# Substitutions in a nanobody against a Brevundimonas DUF4902 protein

A helix-borne leucine, ringed by hydrophobic binder side chains, marks the site on our target, a DUF4902 domain-containing protein from Brevundimonas.

Target sequence: MSTSAASLARLIAGELSVLTDDSVKLAVLNGLVDPRPITLDWEYGTPGQQFEGWVVFDHEAQSDTLIVYCEHGFGPLSPWGLVFATPRQGSRSMGMDSGWFRSFMEAFWDSHAATLLAESGQAESR

Starting nanobody: EVQLVESGGGLVQPGRSLTLSCAASGFSSEFKAMGWYRQAPGKQRELVAAILEEVTGEIDSVRGRFTISRDNAKNSIYLQMNSLRPEDTALYYCARLGAGLFGEDSEDYWGQGTQVTVSS

In silico complex, binder last:
């Protein structure tokens, strides 16, 4: 399987298309970025093993949150990672400092970005 | 460099319609979440509607009245505004979402906008 910016956009849009809550759709859309590479440390393999993933959602300034896509590590059935935007001690582990999910929206709902949306309930200019 | 130019604003009576256009240059086929923002006098810019691929969303105050759309052949996005109300009066901007819109030096990412005034 080939991962590209266009294919990631279609995967995310597919999940969004079944939502009926426009505030949720807008919150997600507002945090999306052009996919950019990110290196993730895999602590459960050989020493120093790393995988390359794609950042697709960047809520760093508001909640120190990224959502990334990576088919390696925990595998293609859980490719959506919820990770801290600020590297911990110079690295980003796929271990206990992250969560890995079957869908983009599962990662979003577990994130601080979703928590802020639930707490806001009001329009905010940015 | 990507440039976004808004047009289509004007002075209209309540209940009328306008179509805003946003022409993009400098890109044509990238992964982009795009949106329309508005800024009323004395208020901050607020997101009004957004689009990714075929998926759209609007804020509650305009849902059912405003529709965002995209024409990839013309590299443009649009905002169809129906049943306009005085509270829709604002300077309207289009923007690429996720592009530093609310940080330091954010004004480099905004265009001049297009004014919509709804008044008797």
């Amino acid at each position: 399987m080939s991962t590209s910016a266009a294919s990631l956009a279609r995967l995310i849009a597919g999940e969004l298309s079944v939502l009926t809550d426009d505030s949720v759709k807008l919150a997600v859309l507002n945090g999306l970025v052009d996919p950019r590479p990110i290196t993730l440390d895999w602590e459960y393999g050989t020493p120093g093993q790393q995988f390359e993933g794609w950042v697709v959602f960047d809520h760093e300034a508001q909640s120190d949150t990224l959502i990334v896509y990576c088919e390696h590590g925990f595998g293609p059935l859980s490719p959506w990672g919820l990770v801290f935007a600020t590297p911990r001690q110079g690295s980003r582990s796929m271990g206990m400092d992250s969560g890995w999910f079957r869908s983009f929206m599962e990662a979003f709902w577990d994130s601080h970005a979703a928590t802020l949306l639930a707490e806001s309930g009001q329009a905010e200019s940015r | 460099e990507v440039q976004l130019v808004e047009s289509g604003g004007g002075l209209v009576q309540p209940g009328r319609s306008l179509t805003l256009s946003c022409a993009a240059s400098g890109f044509s086929s990238e992964f982009k979440a795009m949106g329309w923002y508005r800024q009323a006098p004395g208020k901050q810019r607020e997101l009004v509607a957004a689009i990714l691929e075929e998926v759209t969303g609007e804020i509650d105050s305009v849902r059912g009245r405003f529709t965002i759309s995209r024409d990839n052949a013309k590299n443009s996005i649009y905002l169809q505004m129906n049943s306009l109300r005085p509270e829709d009066t604002a300077l309207y901007y289009c923007a690429r979402l996720g592009a530093g819109l609310f940080g330091e030096d954010s004004e480099d990412y905004w265009g001049q906008g297009t004014q919509v005034t709804v008044s008797s």

That leucine is target Leu29, met by binder Ala50 and Leu52 in CDR2 and Leu97 in CDR3. To one side, binder Arg96 forms a salt bridge with target Asp34; to the other, CDR2 reaches target Asp22. Numbering is sequential along each chain and follows no antibody scheme. Every structure and every change in binding here is computed, not measured. Each trial modifies the incumbent, the best design so far, and is compared with it.

1. What happens with phenylalanine in place of Ile51 in CDR2, plus threonine in place of Leu97 and phenylalanine in place of Gly98 in CDR3? Computed binding goes down sharply. In the start, Leu97 rests against target Leu29, while Ile51 and Gly98 only graze the surface. The variant cannot be placed reliably, so crowding by a ring at position 98 is only a possibility.

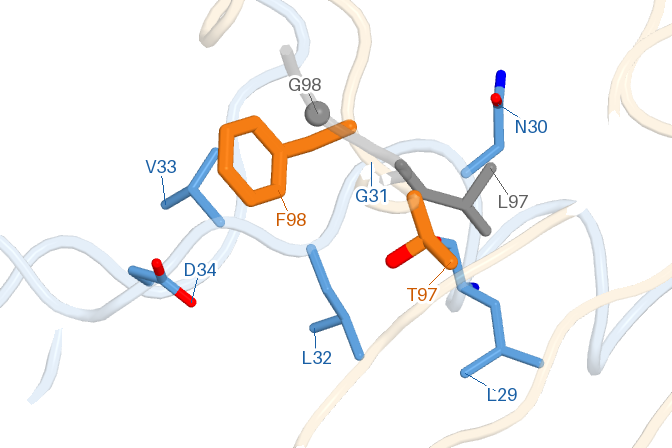
Phenylalanine in place of Gly98 and threonine in place of Leu97, with old side chains gray, new ones orange and target Leu29 through Asp34 blue. In every panel, a dashed line is a polar contact in that particular model; the text goes by what most predictions agree on, which may be fewer bonds.

2. How about lysine in place of Glu30 and tyrosine in place of Phe31 in CDR1, with isoleucine in place of Gly57 in CDR2? This comes out behind in the prediction. Phe31 had lain against target Val33, Asp34 and Pro35, Gly57 had skimmed target Asp22 and Leu26, and Glu30 had no lasting partner. With no dependable model of the new complex, we cannot assign blame.

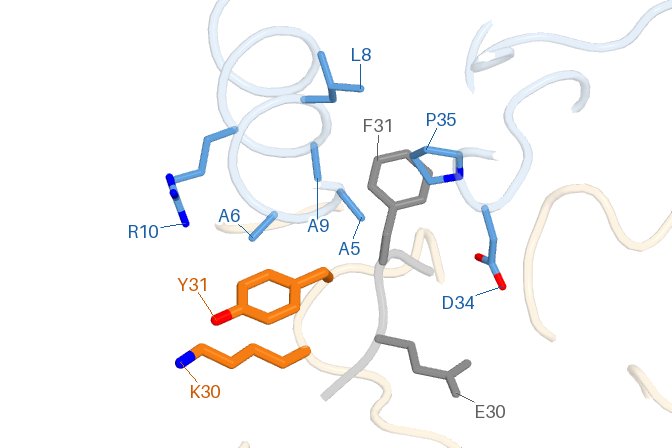
Tyrosine in place of Phe31 and lysine in place of Glu30, with target Ala9, Asp34 and Pro35.

3. What does alanine in place of Gly57 do alone? It is expected to help, and the variant becomes the incumbent. Where glycine hardly reached the target, alanine settles against its Asp22, Lys25 and Leu26, suggesting that the methyl group fills a small gap. Elsewhere, binder Phe31 picks up target Leu8 and Ile12, and binder Glu53 reaches target Arg10.

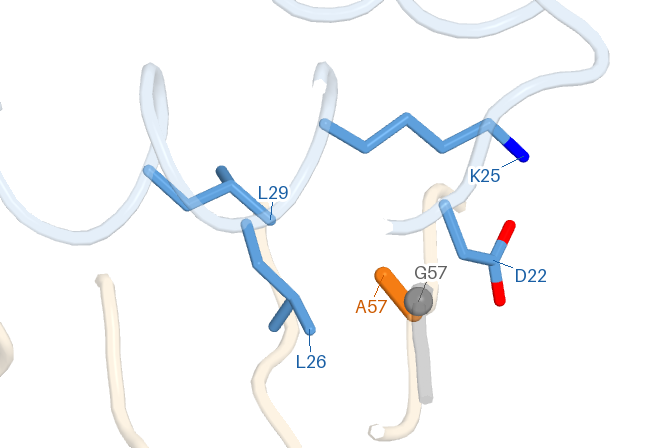
Alanine in place of Gly57, with target Asp22, Lys25, Leu26 and Leu29.

4. Suppose we put isoleucine in place of Val55, valine in place of Ala57 and isoleucine in place of Leu101? The calculation strongly disfavors this. Val55 had covered target Ala13, Leu16 and Ser17, but isoleucine keeps only Ser17, and position 101 in CDR3 loosens from target Asn30. Val57 adds target Leu29, yet the extra branched bulk may keep CDR2 from seating properly.

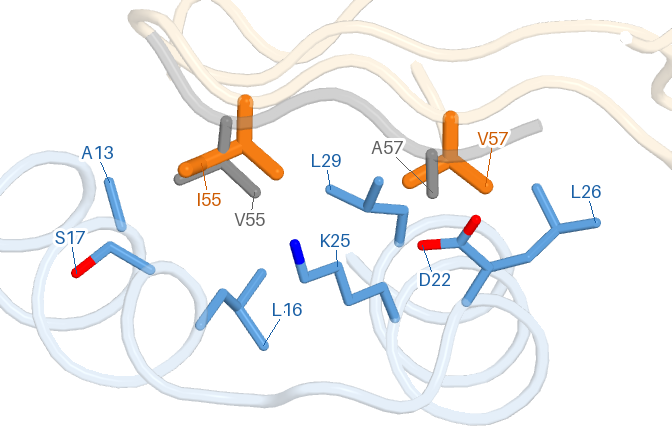
Valine in place of Ala57 and isoleucine in place of Val55, with target Ala13, Ser17, Lys25 and Leu29.

5. How does proline in place of Ala50 fare? Computed binding goes down. Proline keeps target Leu29 and adds Leu26, and the binder's Thr56 gains a backbone hydrogen bond to target Lys25. However, binder Tyr37 loses its hydrogen bond to target Asn30, and Phe31 leaves target Ile12 and Leu32. Proline's rigid ring may distort the wider fit.

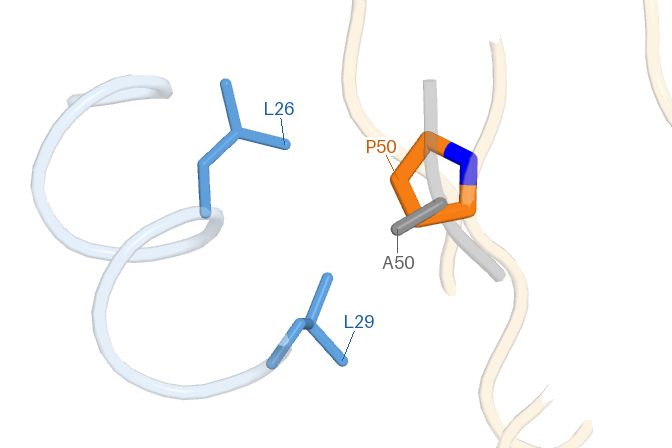
Proline in place of Ala50, with target Leu26 and Leu29.

6. What of tyrosine in place of Glu58 in CDR2, with leucine in place of Gly100 in CDR3? The pair comes out ahead in the prediction, and both are carried forward. Glu58 held a negative charge near target Asp22; tyrosine removes it and keeps the backbone hydrogen bond to that residue. Position 100 has no stable contact either way, and binder Tyr37 loses its bond to target Asn30. Relief of repulsion is plausible, though neither substitution is tested alone.

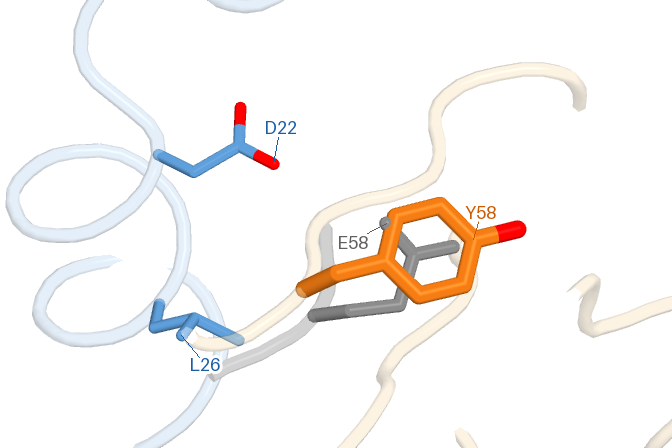
Tyrosine in place of Glu58, with target Asp22 and Leu26.

7. Where does alanine in place of Leu97 leave us? The prediction is about level, so the incumbent stays. Alanine still meets target Leu29, which suggests that leucine's length is dispensable here. Hydrogen bonds from binder residues 29 to 31 to target Asp34 disappear without evident net cost.

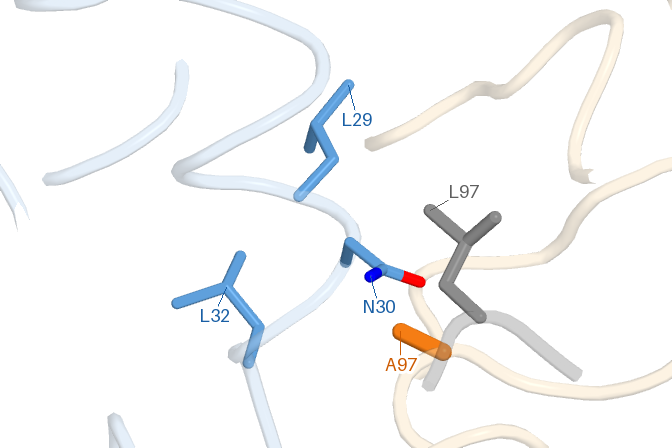
Alanine in place of Leu97, with target Leu29, Asn30 and Leu32.

8. And isoleucine in place of Phe102, further along CDR3? Computed binding is essentially unchanged, and the substitution is not kept. The ring had leaned on target Val33 and Asp58, whereas isoleucine finds no regular partner. Binder Leu47 gains contact with target Asn30, so either that compensates or the ring contributes little.

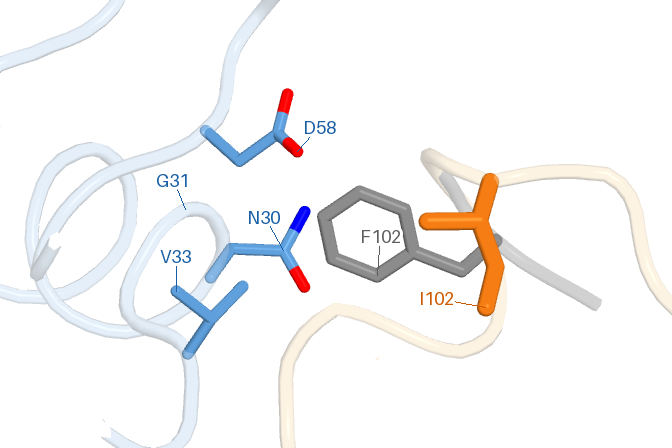
Isoleucine in place of Phe102, with target Asn30, Val33 and Asp58.

9. What follows from lysine in place of Ser29, tyrosine in place of Phe31 and histidine in place of Gly98? Together they are expected to hurt. Phe31 had nestled in a broad hydrophobic patch including target Leu8, Ile12, Leu32 and Val56; the more polar tyrosine touches only target Asp34. Lys29 loses serine's hydrogen bond to that aspartate, and His98 trades glycine's backbone hydrogen bonds with target Asn30 for contact with Val33. Any of these losses could matter.

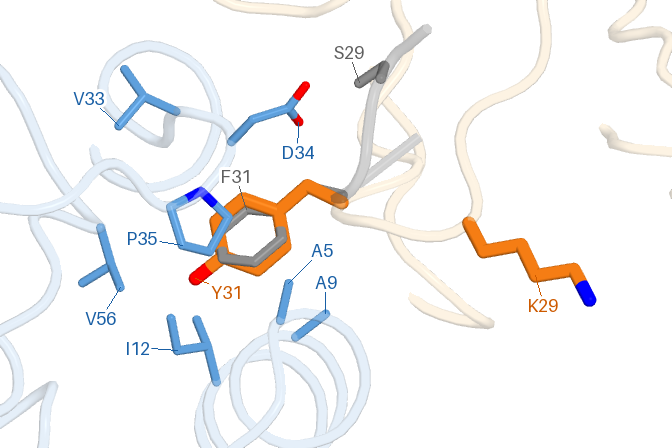
Tyrosine in place of Phe31 and lysine in place of Ser29, with target Ile12, Val33, Asp34 and Val56.

10. What does glutamine in place of Ser29 do by itself? The calculation finds little difference, and the incumbent stands. This CDR1 position and its neighbor Glu30 let go of target Asp34, while binder Lys32 moves against it and binder Ala33 meets target Leu32. The loop appears able to exchange one set of contacts for another.

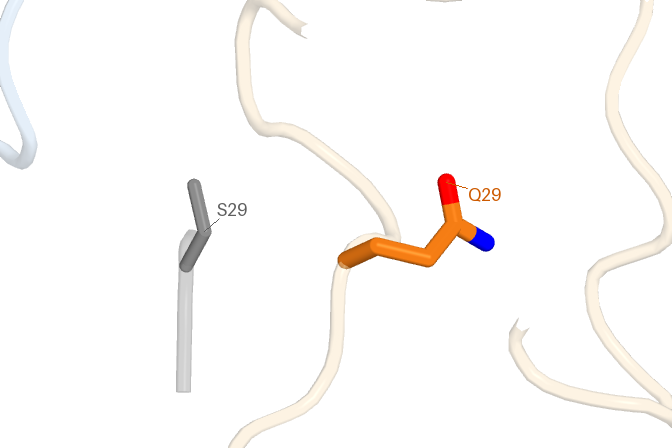
Glutamine in place of Ser29, with the old binder laid onto the new pose and no target residue near enough to draw.

11. How about glycine in place of Leu52 and asparagine in place of Phe102? The variant comes out far behind in the prediction, with no trustworthy placement on the target. Leu52 had spanned target Ala13 and Leu29, and Phe102 had met target Val33 and Asp58. Since losing the ring was tolerated in trial 8, suspicion falls on the missing leucine, although asparagine may carry its own cost.

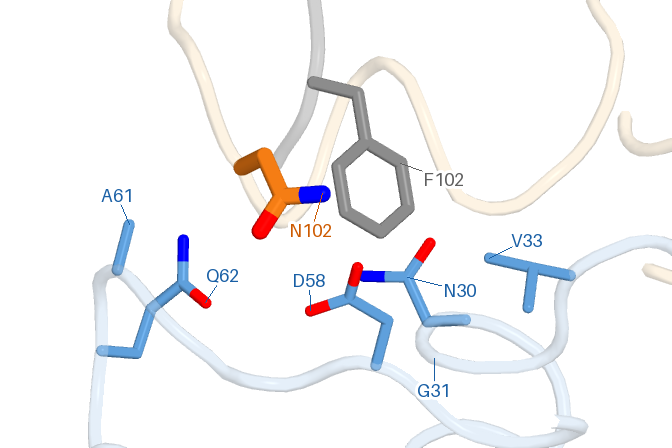
Asparagine in place of Phe102, with the variant laid onto the earlier pose beside target Val33, Asp58 and Gln62.

12. What would you expect from aspartate in place of Glu53 in CDR2? It is disfavored by the calculation. Glutamate lies along target Ala9 and Ala13, while aspartate only brushes target Arg10 and Ala13, and binder Ser29 and Glu30 lose their hydrogen bonds to target Asp34. The charge is the same, so the shorter reach is the likely cause.

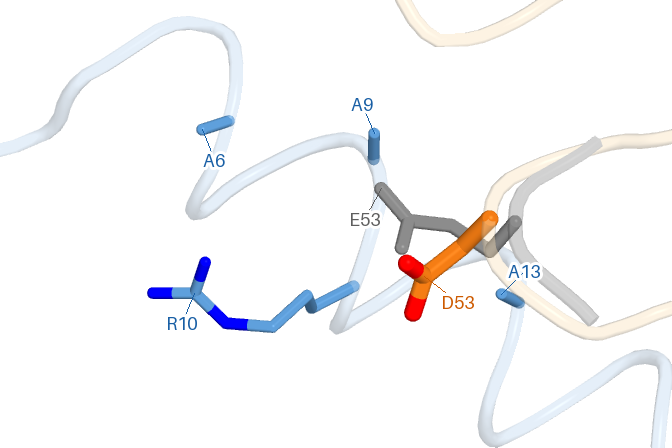
Aspartate in place of Glu53, with target Ala9, Arg10 and Ala13.

13. And valine in place of Phe31? Computed binding goes down. Valine holds on to none of the hydrophobic patch that the ring occupied, and the hydrogen bonds from binder residues 29 to 31 to target Asp34 go too. Being hydrophobic seems insufficient here: the side chain probably needs phenylalanine's size and shape as well.

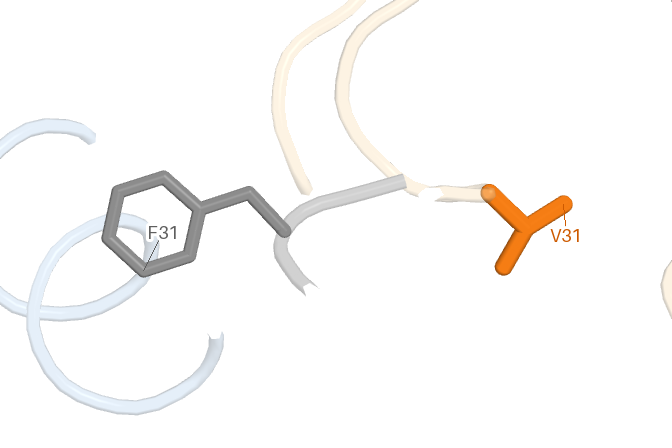
Valine in place of Phe31, with the old binder laid onto the new pose and no target residue near enough to draw.

14. What if we combine methionine in place of Glu30, leucine in place of Gly98 and lysine in place of Phe102? This is expected to hurt badly. Lys102 does form a salt bridge with target Asp58, but Met30 gives up target Ala5 and Asp34. Leu98 touches target Val33 and Asp34 while losing the backbone hydrogen bonds to Asn30. Histidine lost them too, hinting that bulk at 98 holds the backbone away.

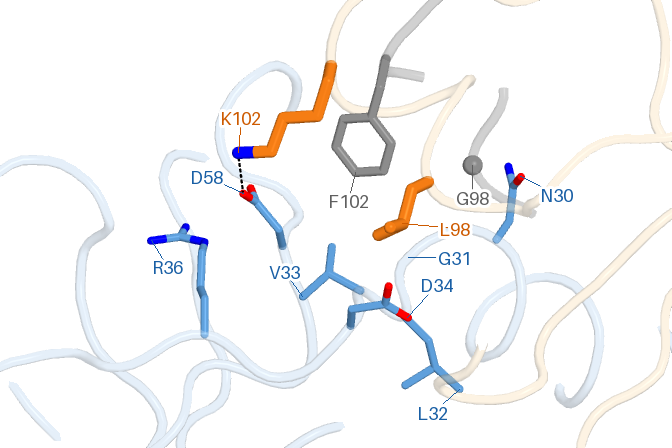
Lysine in place of Phe102 and leucine in place of Gly98, with target Asn30, Val33, Asp34 and Asp58.

15. What happens with isoleucine in place of Ser29, alanine in place of Leu97 and alanine in place of Leu101? Computed binding goes up, and all three enter the incumbent. Ala97 keeps target Leu29, while position 101 shifts from target Asn30 and Gln62 to Asp58. Ile29 loses the bond to target Asp34, and CDR1 rearranges as in trial 10. Earlier neutral results at 29 and 97 make the smaller residue at 101 a candidate explanation, but nothing isolates it.

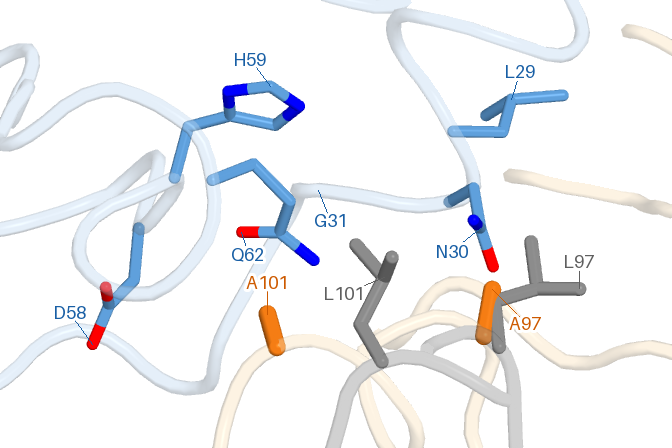
Alanine in place of both Leu101 and Leu97, with target Leu29, Asn30, Asp58 and Gln62.

16. How do tyrosine in place of Thr56, glutamine in place of Ala57 and glutamate in place of Ala97 fare? They are heavily disfavored by the calculation, which yields no reliable complex. Thr56 had only skirted the target, but Ala57 sat against its Asp22, Lys25 and Leu26, and Ala97 against its Leu29. Crowding in CDR2 and a charge beside that leucine are both reasonable suspects.

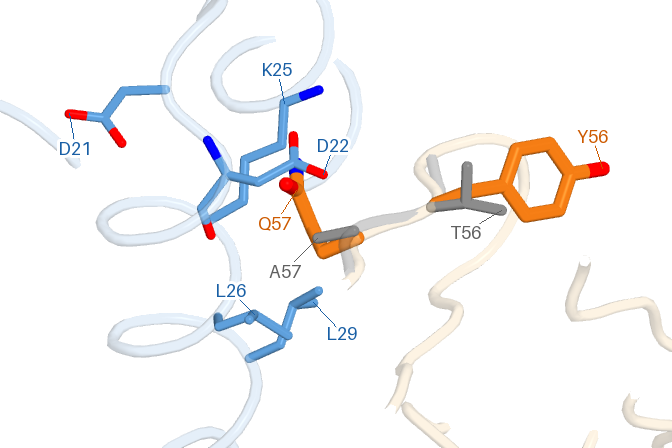
Glutamine in place of Ala57 and tyrosine in place of Thr56, with the variant laid onto the earlier pose beside target Asp22, Lys25 and Leu26.

17. What of methionine in place of Phe31 with glycine in place of Leu52? Computed binding goes down steeply, and the binder's position becomes uncertain. In the incumbent, Phe31 covers target Ala6 and Ala9, and Leu52 meets target Ile12, Ala13 and Leu29. Glycine removes that hydrophobic bridge and may loosen the loop, though methionine could share the blame.

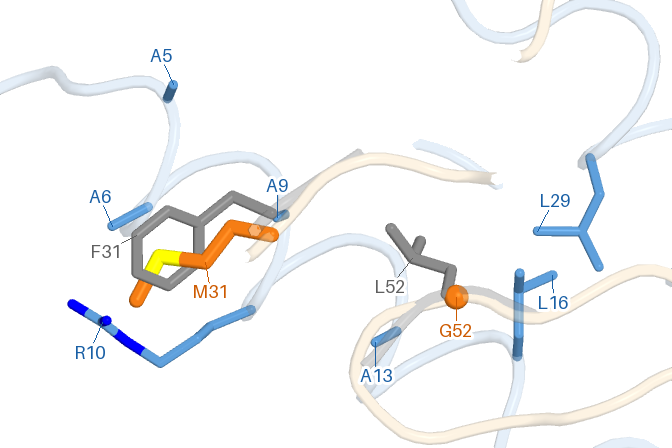
Methionine in place of Phe31 and glycine in place of Leu52, with the variant laid onto the earlier pose beside target Ala6, Ala9, Ala13 and Leu29.

18. What does isoleucine in place of Ala57 do alone? It comes out far behind in the prediction. Like valine, it keeps alanine's partners and adds target Leu29. Yet binder Tyr58 loses its backbone hydrogen bond to target Asp22, and binder Ala33 parts from target Leu32. The space apparently suits a methyl group, with larger side chains prying other contacts open.

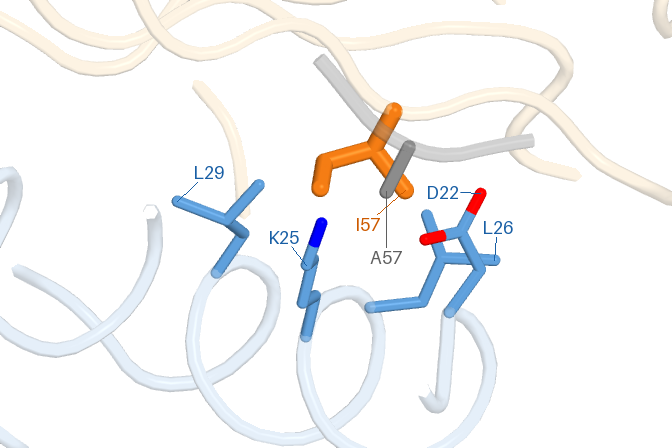
Isoleucine in place of Ala57, with target Asp22, Lys25, Leu26 and Leu29.

The best design overall is that of trial 15, which comes out far ahead of the start in the prediction and has a confidently modelled interface. It carries Ile29, Ala57, Tyr58, Ala97, Leu100 and Ala101.

Final sequence: EVQLVESGGGLVQPGRSLTLSCAASGFSIEFKAMGWYRQAPGKQRELVAAILEEVTAYIDSVRGRFTISRDNAKNSIYLQMNSLRPEDTALYYCARAGALAFGEDSEDYWGQGTQVTVSS

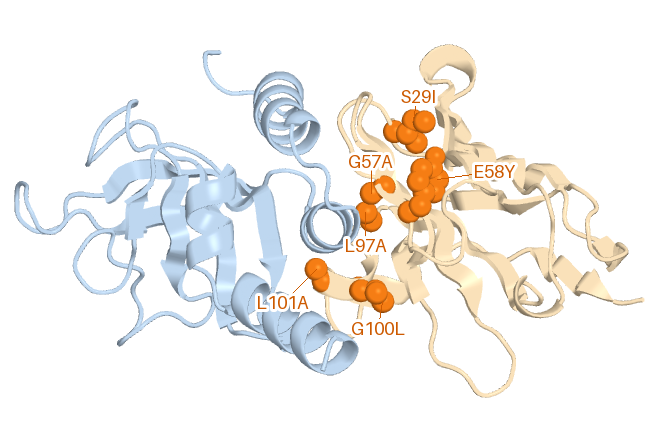
The whole final complex, with the target pale blue, the binder pale orange and side chains that differ from the start as orange spheres.

So what does this target want from a binder? The predictions favor close, largely hydrophobic packing against its helices. Single substitutions give the firmest evidence: alanine at binder position 57 against target Asp22, Lys25 and Leu26, phenylalanine at 31 near target Ala9, and glutamate's reach at 53 along target Ala9 and Ala13. Combined substitutions suggest keeping leucine at 52 beside target Leu29, valine at 55 and glycine at 98, with an uncharged residue at 58 and a small one at 101.

Polar contacts complete the final model, although no trial substitutes the residues making them: binder Tyr37 hydrogen bonds to target Asn30, and binder Arg63 and Arg96 form salt bridges with target Asp22 and Asp34, respectively. Binder positions 29, 97 and 102 tolerate some change. The predictions favor avoiding bulk at 57 and probably 98, proline at 50, and shorter side chains at 31, 53 and probably 52, even when a substitution offers a new contact in exchange.